# Mutating a minibinder against a DUF6919 protein

The target is a DUF6919 domain-containing protein from Actinomycetes.

Target sequence: MTIGGLDEPWNVARSLDDLAAATIDFLEGRLQETPLHGGLPNPESLPLIPTLVAMNRAGFVTTDSQPGSINEPTRRVQRAYVEGICHEATAARIERGLLTEDLVMVSFAPGSDVDSSIVVTVSHGSPCTFLGRWSVEELDHFRNGLASLDADLDAAWAIQIFDPQWARNDRLWTAVLRALTTD

Starting binder sequence: MEIYSLAFEIKKEENKITIKLKFLNDGKIEEAEVIVYFSEDGNEYKAELINSDDEELAEKLEEYLKKIFLR

Predicted structure:
């Protein structure tokens, strides 16, 4: 039976840890898609892959990310960001570790709509990318393909972390990973 | 006063967002609730502190939130 069109290991995952392992397989090129994305990671994200893998190993199941950058000829500027899901204890660990880092963390408790309305990319003077929105249909699609995870997904926190300083790219990655790996 | 936004809950309405913030102030975690207004085209921005008359805090929070929500 195909639910949402997902293959192994997605359709047999039983925990957030199983999702993290599948996400690592995707990041490292062994899988060609995730429940939320078709296709390989964007080229600009290739340098981030080792860090994203380490985040997933530490219990932060990453779903989307972007480096901070600027391209003046096109007037394009990006905030660094990473978003994903995790257990409550992991969310609390990240929150505690970011207290002094001049970063912003937005948390969505289980059952909350995920939409912060925060712009992370501007091009030619206009907003063009916002932190992720998970529609009811996308959540249902994700949940239906992962039925053995319903309890974990129902209890999962959604986290969006970004550097409010446009273009800066040297703070978020190390700060989040340190928060996840320091007791 | 240094303010870091660590976690907050957002409620969206047509032209405003209500935010519950946690932030670090002189080594102590504090909380505030703020309403952010902006025009439909996003060119105007105003923040108000809910249930507080601390004008210095409101000014610092508004400045910080402008950095987050405005380019």
């Amino acid at each position: 039976m195909t639910i949402g069109g997902l293959d192994e290991p997605w359709n047999v995952a039983r925990s957030l840890d199983d999702l993290a392992a599948a996400t690592i397989d995707f990041l490292e090129g062994r899988l060609q898609e995730t429940p939320l994305h078709g296709g390989l990671p964007n080229p600009e994200s290739l340098p981030l892959i080792p860090t994203l893998v380490a985040m997933n190993r530490a219990g932060f199941v990453t779903t989307d990310s972007q480096p901070g950058s600027i391209n003046e000829p096109t007037r394009r500027v990006q905030r660094a960001y990473v978003e994903g899901i995790c257990h409550e204890a992991t969310a609390a660990r990240i929150e505690r570790g970011l207290l002094t880092e001049d970063l912003v963390m937005v948390s969505f408790a289980p059952g909350s709509d995920v939409d912060s309305s925060i712009v992370v990319t501007v091009s030619h003077g206009s907003p063009c990318t916002f932190l992720g929105r998970w529609s009811v249909e996308e959540l249902d699609h994700f949940r239906n393909g992962l039925a053995s995870l319903d309890a974990d997904l129902d209890a999962a926190w959604a986290i969006q972390i970004f550097d409010p300083q446009w273009a800066r790219n040297d703070r978020l990655w190390t700060a989040v990973l340190r928060a996840l790996t320091t007791d | 006063m240094e303010i870091y936004s660590l976690a907050f809950e957002i409620k969206k309405e047509e032209n405003k967002i209500t935010i519950k913030l946690k932030f670090l102030n002189d080594g102590k975690i504090e909380e505030a609730e703020v309403i952010v207004y902006f025009s439909e085209d996003g060119n105007e921005y105003k923040a108000e502190l809910i249930n507080s008359d601390d004008e210095e805090l409101a000014e610092k929070l508004e400045e910080y939130l402008k950095k987050i929500f405005l380019r």

Every structure and outcome here comes from computation, and none reflects a measured affinity.

## The binder's C-terminal segment and first strand

Problem: The incumbent, or best design so far, is the starting binder. Does a K67L/I68P mutant at least match it?

Solution: No, it is predicted to fall short. Lys67 forms a salt bridge with target Asp102, which leucine cannot make. Pro68 still touches target Phe162 but loses Ile68's packing on Val104. Both positions also lose hydrogen bonds to target Arg79, so either mutation could be responsible.

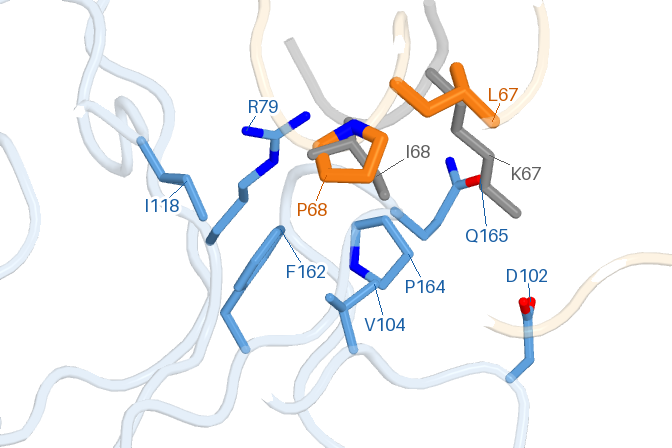
K67L and I68P near target Arg79, Asp102 and Phe162, with old side chains gray, new ones orange and target residues blue. Here and below, any dashes link polar atoms that lie close in one sampled model; the text counts only contacts that most of the models share.

Problem: How does F8D/L24Q/I68A compare with the incumbent?

Solution: It is predicted to bind worse. Leu24 normally rests against target Leu99, and Ile68 against Val104 and Phe162, while Phe8 only grazes Ser107. Replacing three hydrophobic side chains with polar or smaller ones may remove useful packing, but the mutant has no reliable pose to inspect.

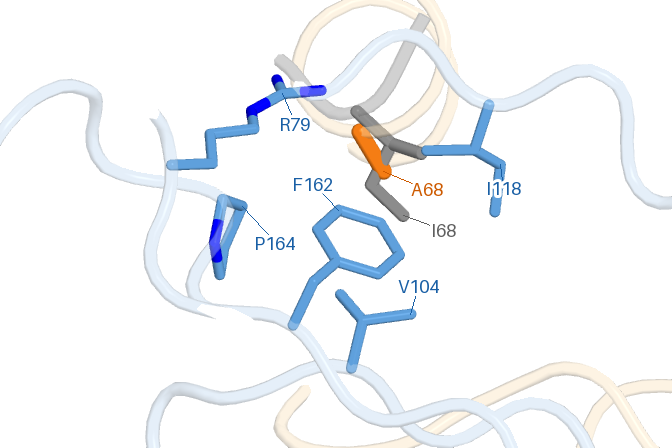
I68A beside target Arg79, Val104 and Phe162.

Problem: Would L6W/K12S loosen the binder's grip?

Solution: No, the predicted grip is about the same. Position 6 trades target Glu95 for packing on Val104 and a backbone hydrogen bond with Met105. Ser12 gives up lysine's bonds to target Asp115 and Ser117. Gains and losses may cancel, and the incumbent stays.

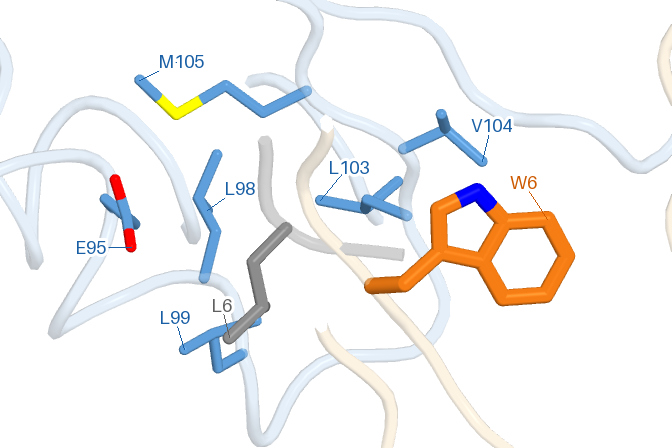
L6W beside target Glu95, Val104 and Met105.

Problem: Does A7V/K67A/I68K make the association less stable?

Solution: Yes, the modelled association is less stable. The pose shifts, and Val7 packs on target Glu95, Leu99 and Met105 but loses alanine's backbone bond to Met105. Ala67 forfeits the salt bridge, and Lys68 leaves target Val104 and Phe162, a nonpolar patch that probably suits a charged side chain poorly.

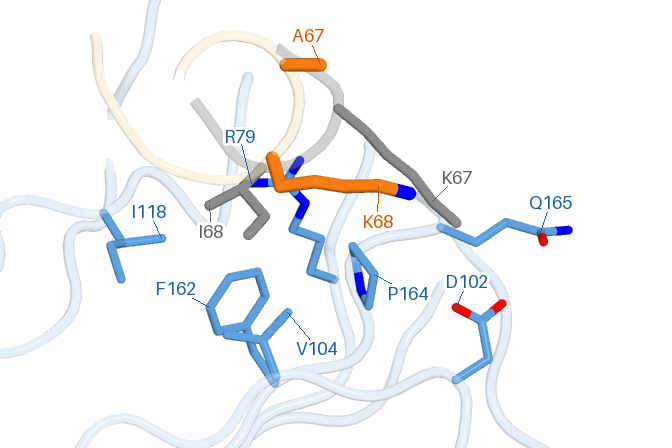
K67A and I68K near target Asp102, Val104, Phe162 and Pro164.

Problem: Does K12R compromise binding?

Solution: No, it is predicted to roughly match the incumbent, which stays. Arg12 keeps the hydrogen bond to target Ser117 but loses both the salt bridge to Asp115 and the like-charge approach to Arg133. That salt bridge appears dispensable.

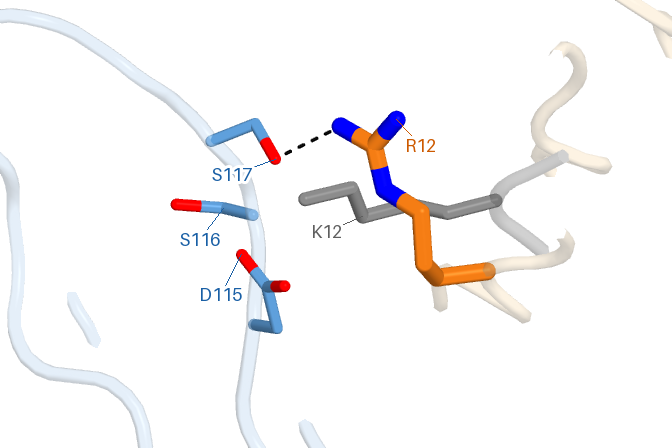
K12R beside target Asp115, Ser116 and Ser117.

Problem: Is F69L/R71K at least as good as the incumbent?

Solution: Yes, it is predicted to be about level, and the incumbent stays. Phe69 packs on target Ile118 and Arg71 on Val122, whereas their smaller replacements only brush the surface. These contacts seem to contribute little in this pose.

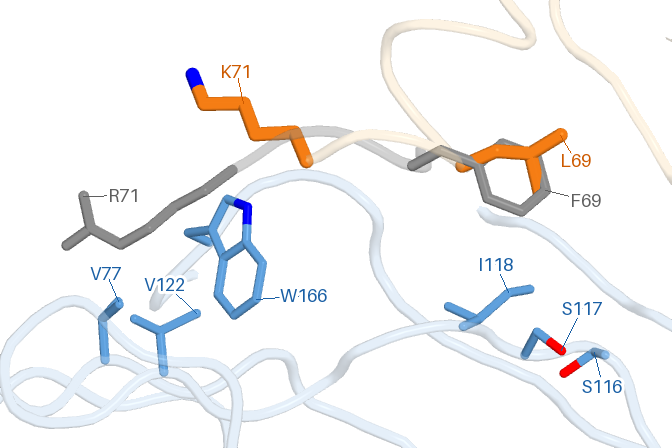
F69L and R71K near target Ile118, Val122 and Trp166.

## The binder's first strand and the loop that follows

Problem: After I10E, how does binding compare with the incumbent's?

Solution: It is predicted to be better, and this mutant becomes the incumbent. Ile10 packs on target Ser116, whereas Glu10 lies against Ser112 in a polar loop. The pose shifts, and binder Tyr4, Leu6 and Phe8 now form backbone hydrogen bonds with target Met105 and Ser107. Glutamate gains no salt bridge, so the benefit may come from this new strand alignment.

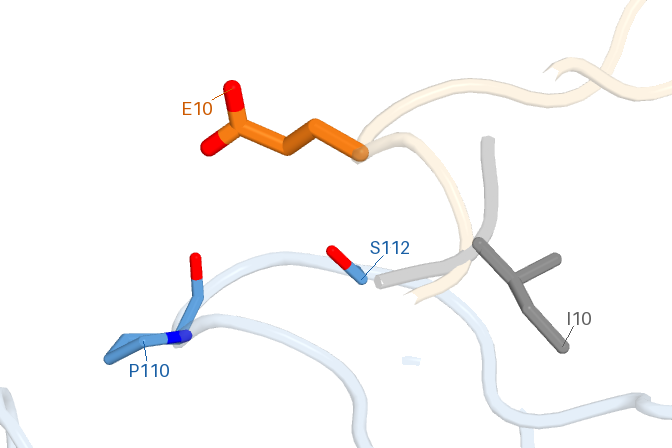
I10E near target Pro110 and Ser112, with the old binder laid onto the new pose.

Problem: Would F8K/L70I lose grip on the target?

Solution: Yes, the predicted grip is far looser. In the incumbent, Phe8 packs on target Val106, Phe108 and Ser116. Lys8 loses that packing and the backbone bond to Ser107. Position 70 has little contact before or after, so replacing a ring with a charge at this largely hydrophobic site is the likelier cause.

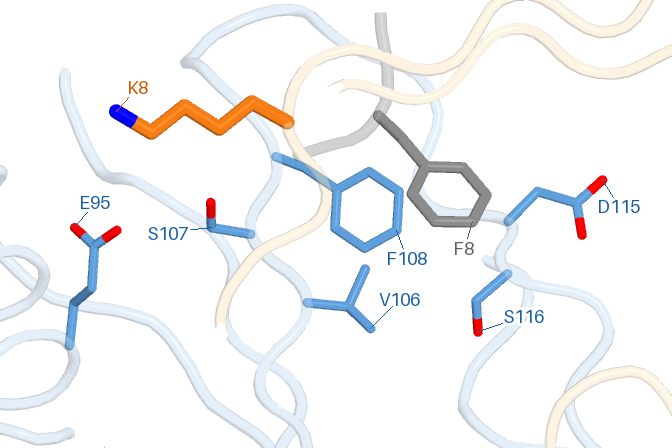
F8K beside target Val106, Ser107 and Phe108.

Problem: Does E2N destabilize the association?

Solution: No, predicted stability is about the same, and the incumbent stays. Glu2 sits near the like charge of target Asp102, which neutral Asn2 scarcely touches. Any repulsion is probably weak at this end of the binder.

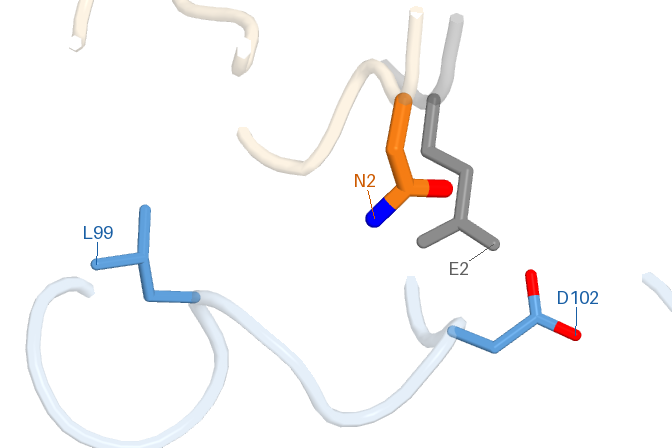
E2N near target Leu99 and Asp102.

Problem: Does L6Y compromise binding?

Solution: Yes, the predicted loss is large. Leu6 packs on target Val104 and Val106 and makes backbone bonds with Met105 and Ser107. Tyr6 keeps only Val104 and Met105 as the pose shifts. Tryptophan is tolerated alongside K12S in the starting design, so the difficulty may lie in fitting a ring into the realigned strand.

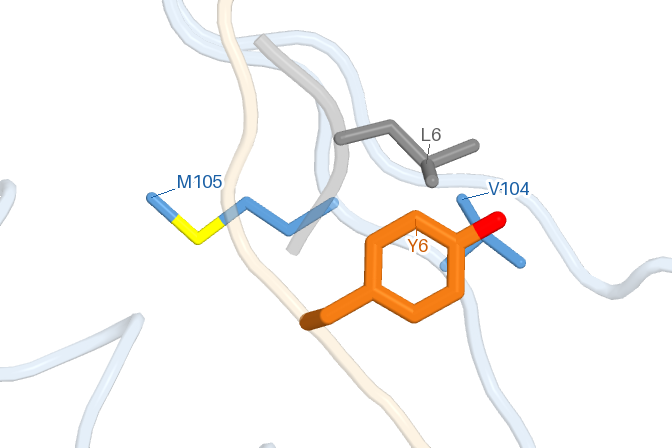
L6Y beside target Val104 and Met105, with the old binder laid onto the new pose.

Problem: Does I3F/E10K/K22L equal or beat the incumbent?

Solution: No, it is predicted to fall far short, and no dependable pose emerges. Ile3 has little contact to lose, but Leu22 cannot keep lysine's salt bridge to target Glu95, and Lys10 reverses the charge beside Ser112. Their separate effects are unknown.

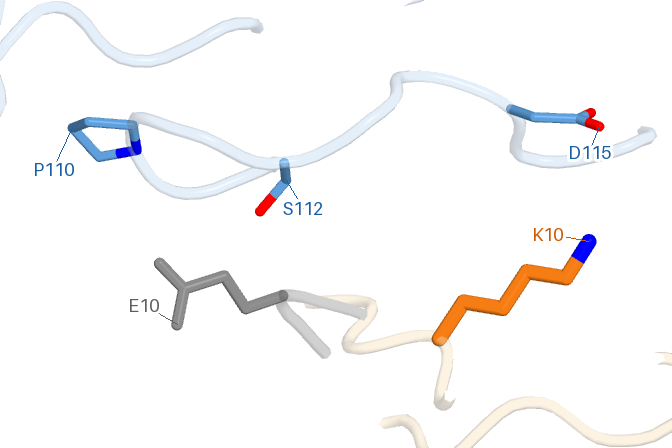
E10K near target Pro110, Ser112 and Asp115, with the mutant laid onto the earlier design's pose.

Problem: How does I3W/F8M compare with the incumbent?

Solution: It is predicted to bind worse. Trp3 gains packing on target Leu98, Leu99 and Glu101, plus a hydrogen bond to Leu98's backbone. However, Met8 loses phenylalanine's packing, and binder Tyr4 leaves target Glu95 and Leu99. A flexible hydrophobic chain seems a poor substitute for the ring.

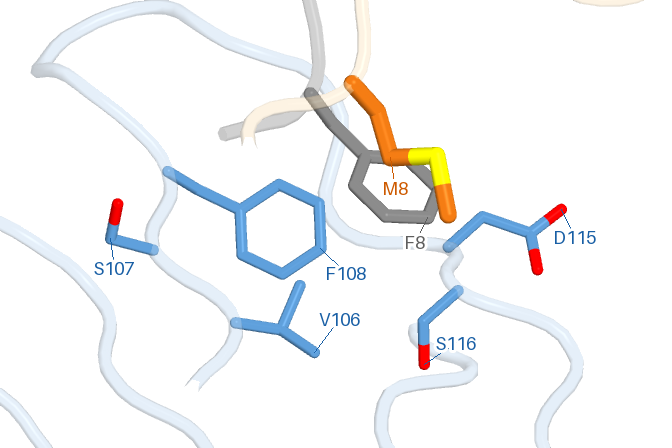
F8M beside target Val106, Phe108 and Ser116.

## The strands at both ends of the binder

Problem: Would Y4L/A7T weaken the grip?

Solution: No, the predicted grip tightens, and both mutations enter the incumbent. Leu4 gives up target Glu95 but keeps Leu99 and the backbone bond to Met105. Thr7, a good strand former, packs on target Ser107 and Trp157, where alanine only grazes Ser107. As the pose shifts, binder Leu6 loses packing, but Phe8 reaches target Val114 and adds a backbone bond to Ala109. The longer strand pairing may explain the pair's gain.

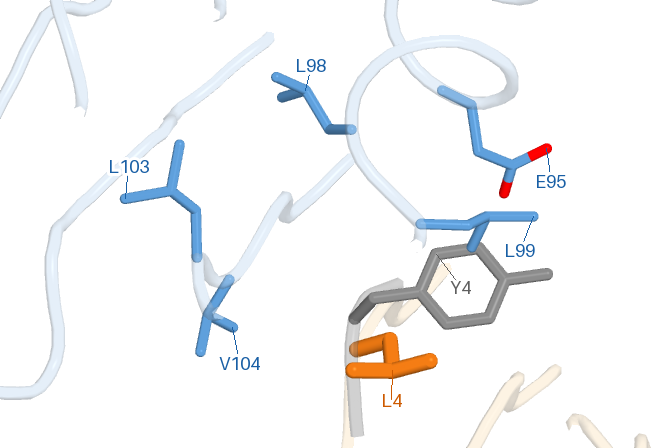
Y4L beside target Glu95 and Leu99.

Problem: Does F8Y make the complex less stable?

Solution: Yes, the modelled complex is far less stable. Tyr8 still packs on target Val106 and Phe108, but the pose shifts, costing it Val114 and the bond to Ala109. Binder Lys11 and Lys12 also release target Asp113. The added hydroxyl probably fits badly in a snug, nonpolar site.

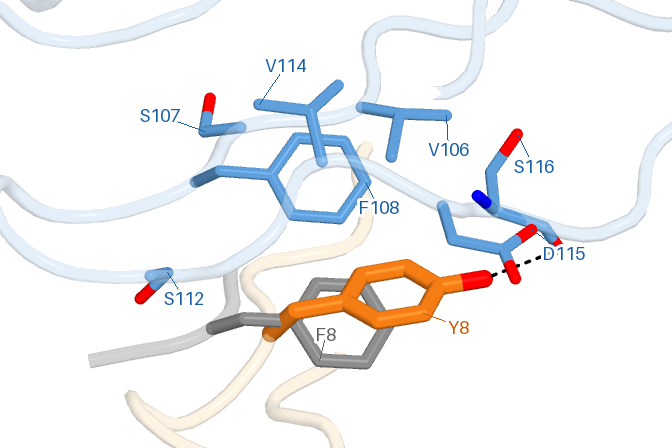
F8Y beside target Val106, Phe108 and Val114.

Problem: Does K12R/K67F/F69Y compromise binding?

Solution: No, it is a predicted improvement, and all three mutations are carried forward. Lys67 has no persistent contact by this stage, whereas Phe67 packs on hydrophobic target Ile118 and Phe162. Position 69 exchanges packing on target Ser116 for a backbone bond with Ser117, and binder Arg71 adds one with Asp115. Arg12 retains lysine's bond to target Asp113. The C-terminal changes look most important, though neither is tested alone.

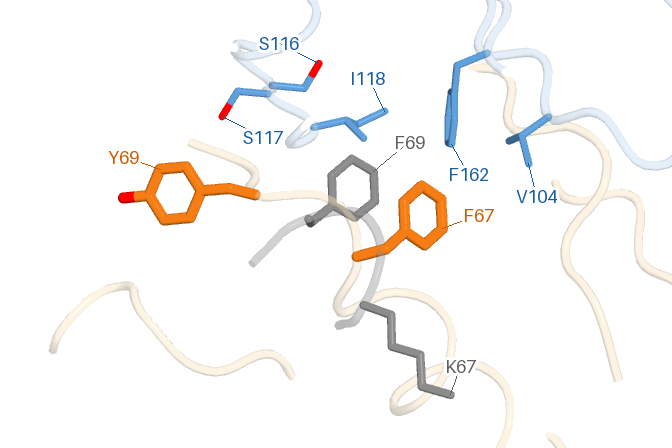
K67F and F69Y near target Ser117, Ile118 and Phe162.

Problem: Is S5G at least as good as the incumbent?

Solution: No, it is predicted to be far worse. Ser5 packs against and hydrogen bonds to target Glu95. Gly5 has no side chain to do so, and instead makes a backbone bond with target Glu101 in a different pose. Glycine's flexibility may also unsettle the strand.

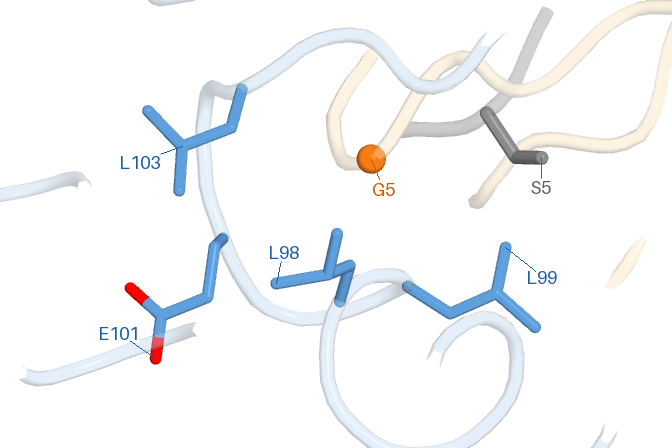
S5G near target Leu99 and Glu101, with the old binder laid onto the new pose.

## The whole interface

The best design carries Y4L, A7T, I10E, K12R, K67F and F69Y. It is predicted to bind far better than the starting binder, with a confidently modelled interface.

Final binder sequence: MEILSLTFEEKREENKITIKLKFLNDGKIEEAEVIVYFSEDGNEYKAELINSDDEELAEKLEEYLKFIYLR

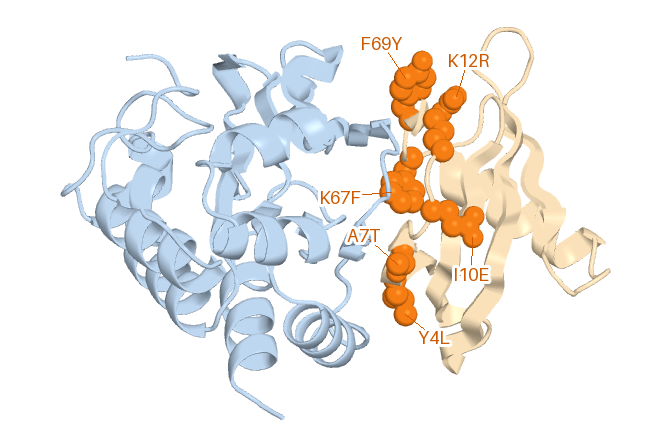
The final complex, with the target pale blue, the binder pale orange and side chains that differ from the start as orange spheres.

The predictions favor a binder whose residues 4 to 8 pair backbone to backbone with target Met105 through Ala109. The clearest side-chain preferences are phenylalanine at 8, against target Val106, Phe108 and Val114; leucine over tyrosine at 6; and serine over glycine at 5, bonding to target Glu95. Glutamate is favored over isoleucine at 10, apparently through its effect on the pose.

Leu4 on target Leu99, Thr7 on Trp157, Phe67 on Ile118 and Phe162, and Tyr69 pairing with Ser117 are supported only in combinations. Binder Lys22 keeps a salt bridge to target Glu95, while positions 2 and 12 appear tolerant.

The predictions argue against a charge, a hydroxyl or a flexible chain at position 8, and against changes that shorten the strand pairing, even when they add contacts elsewhere.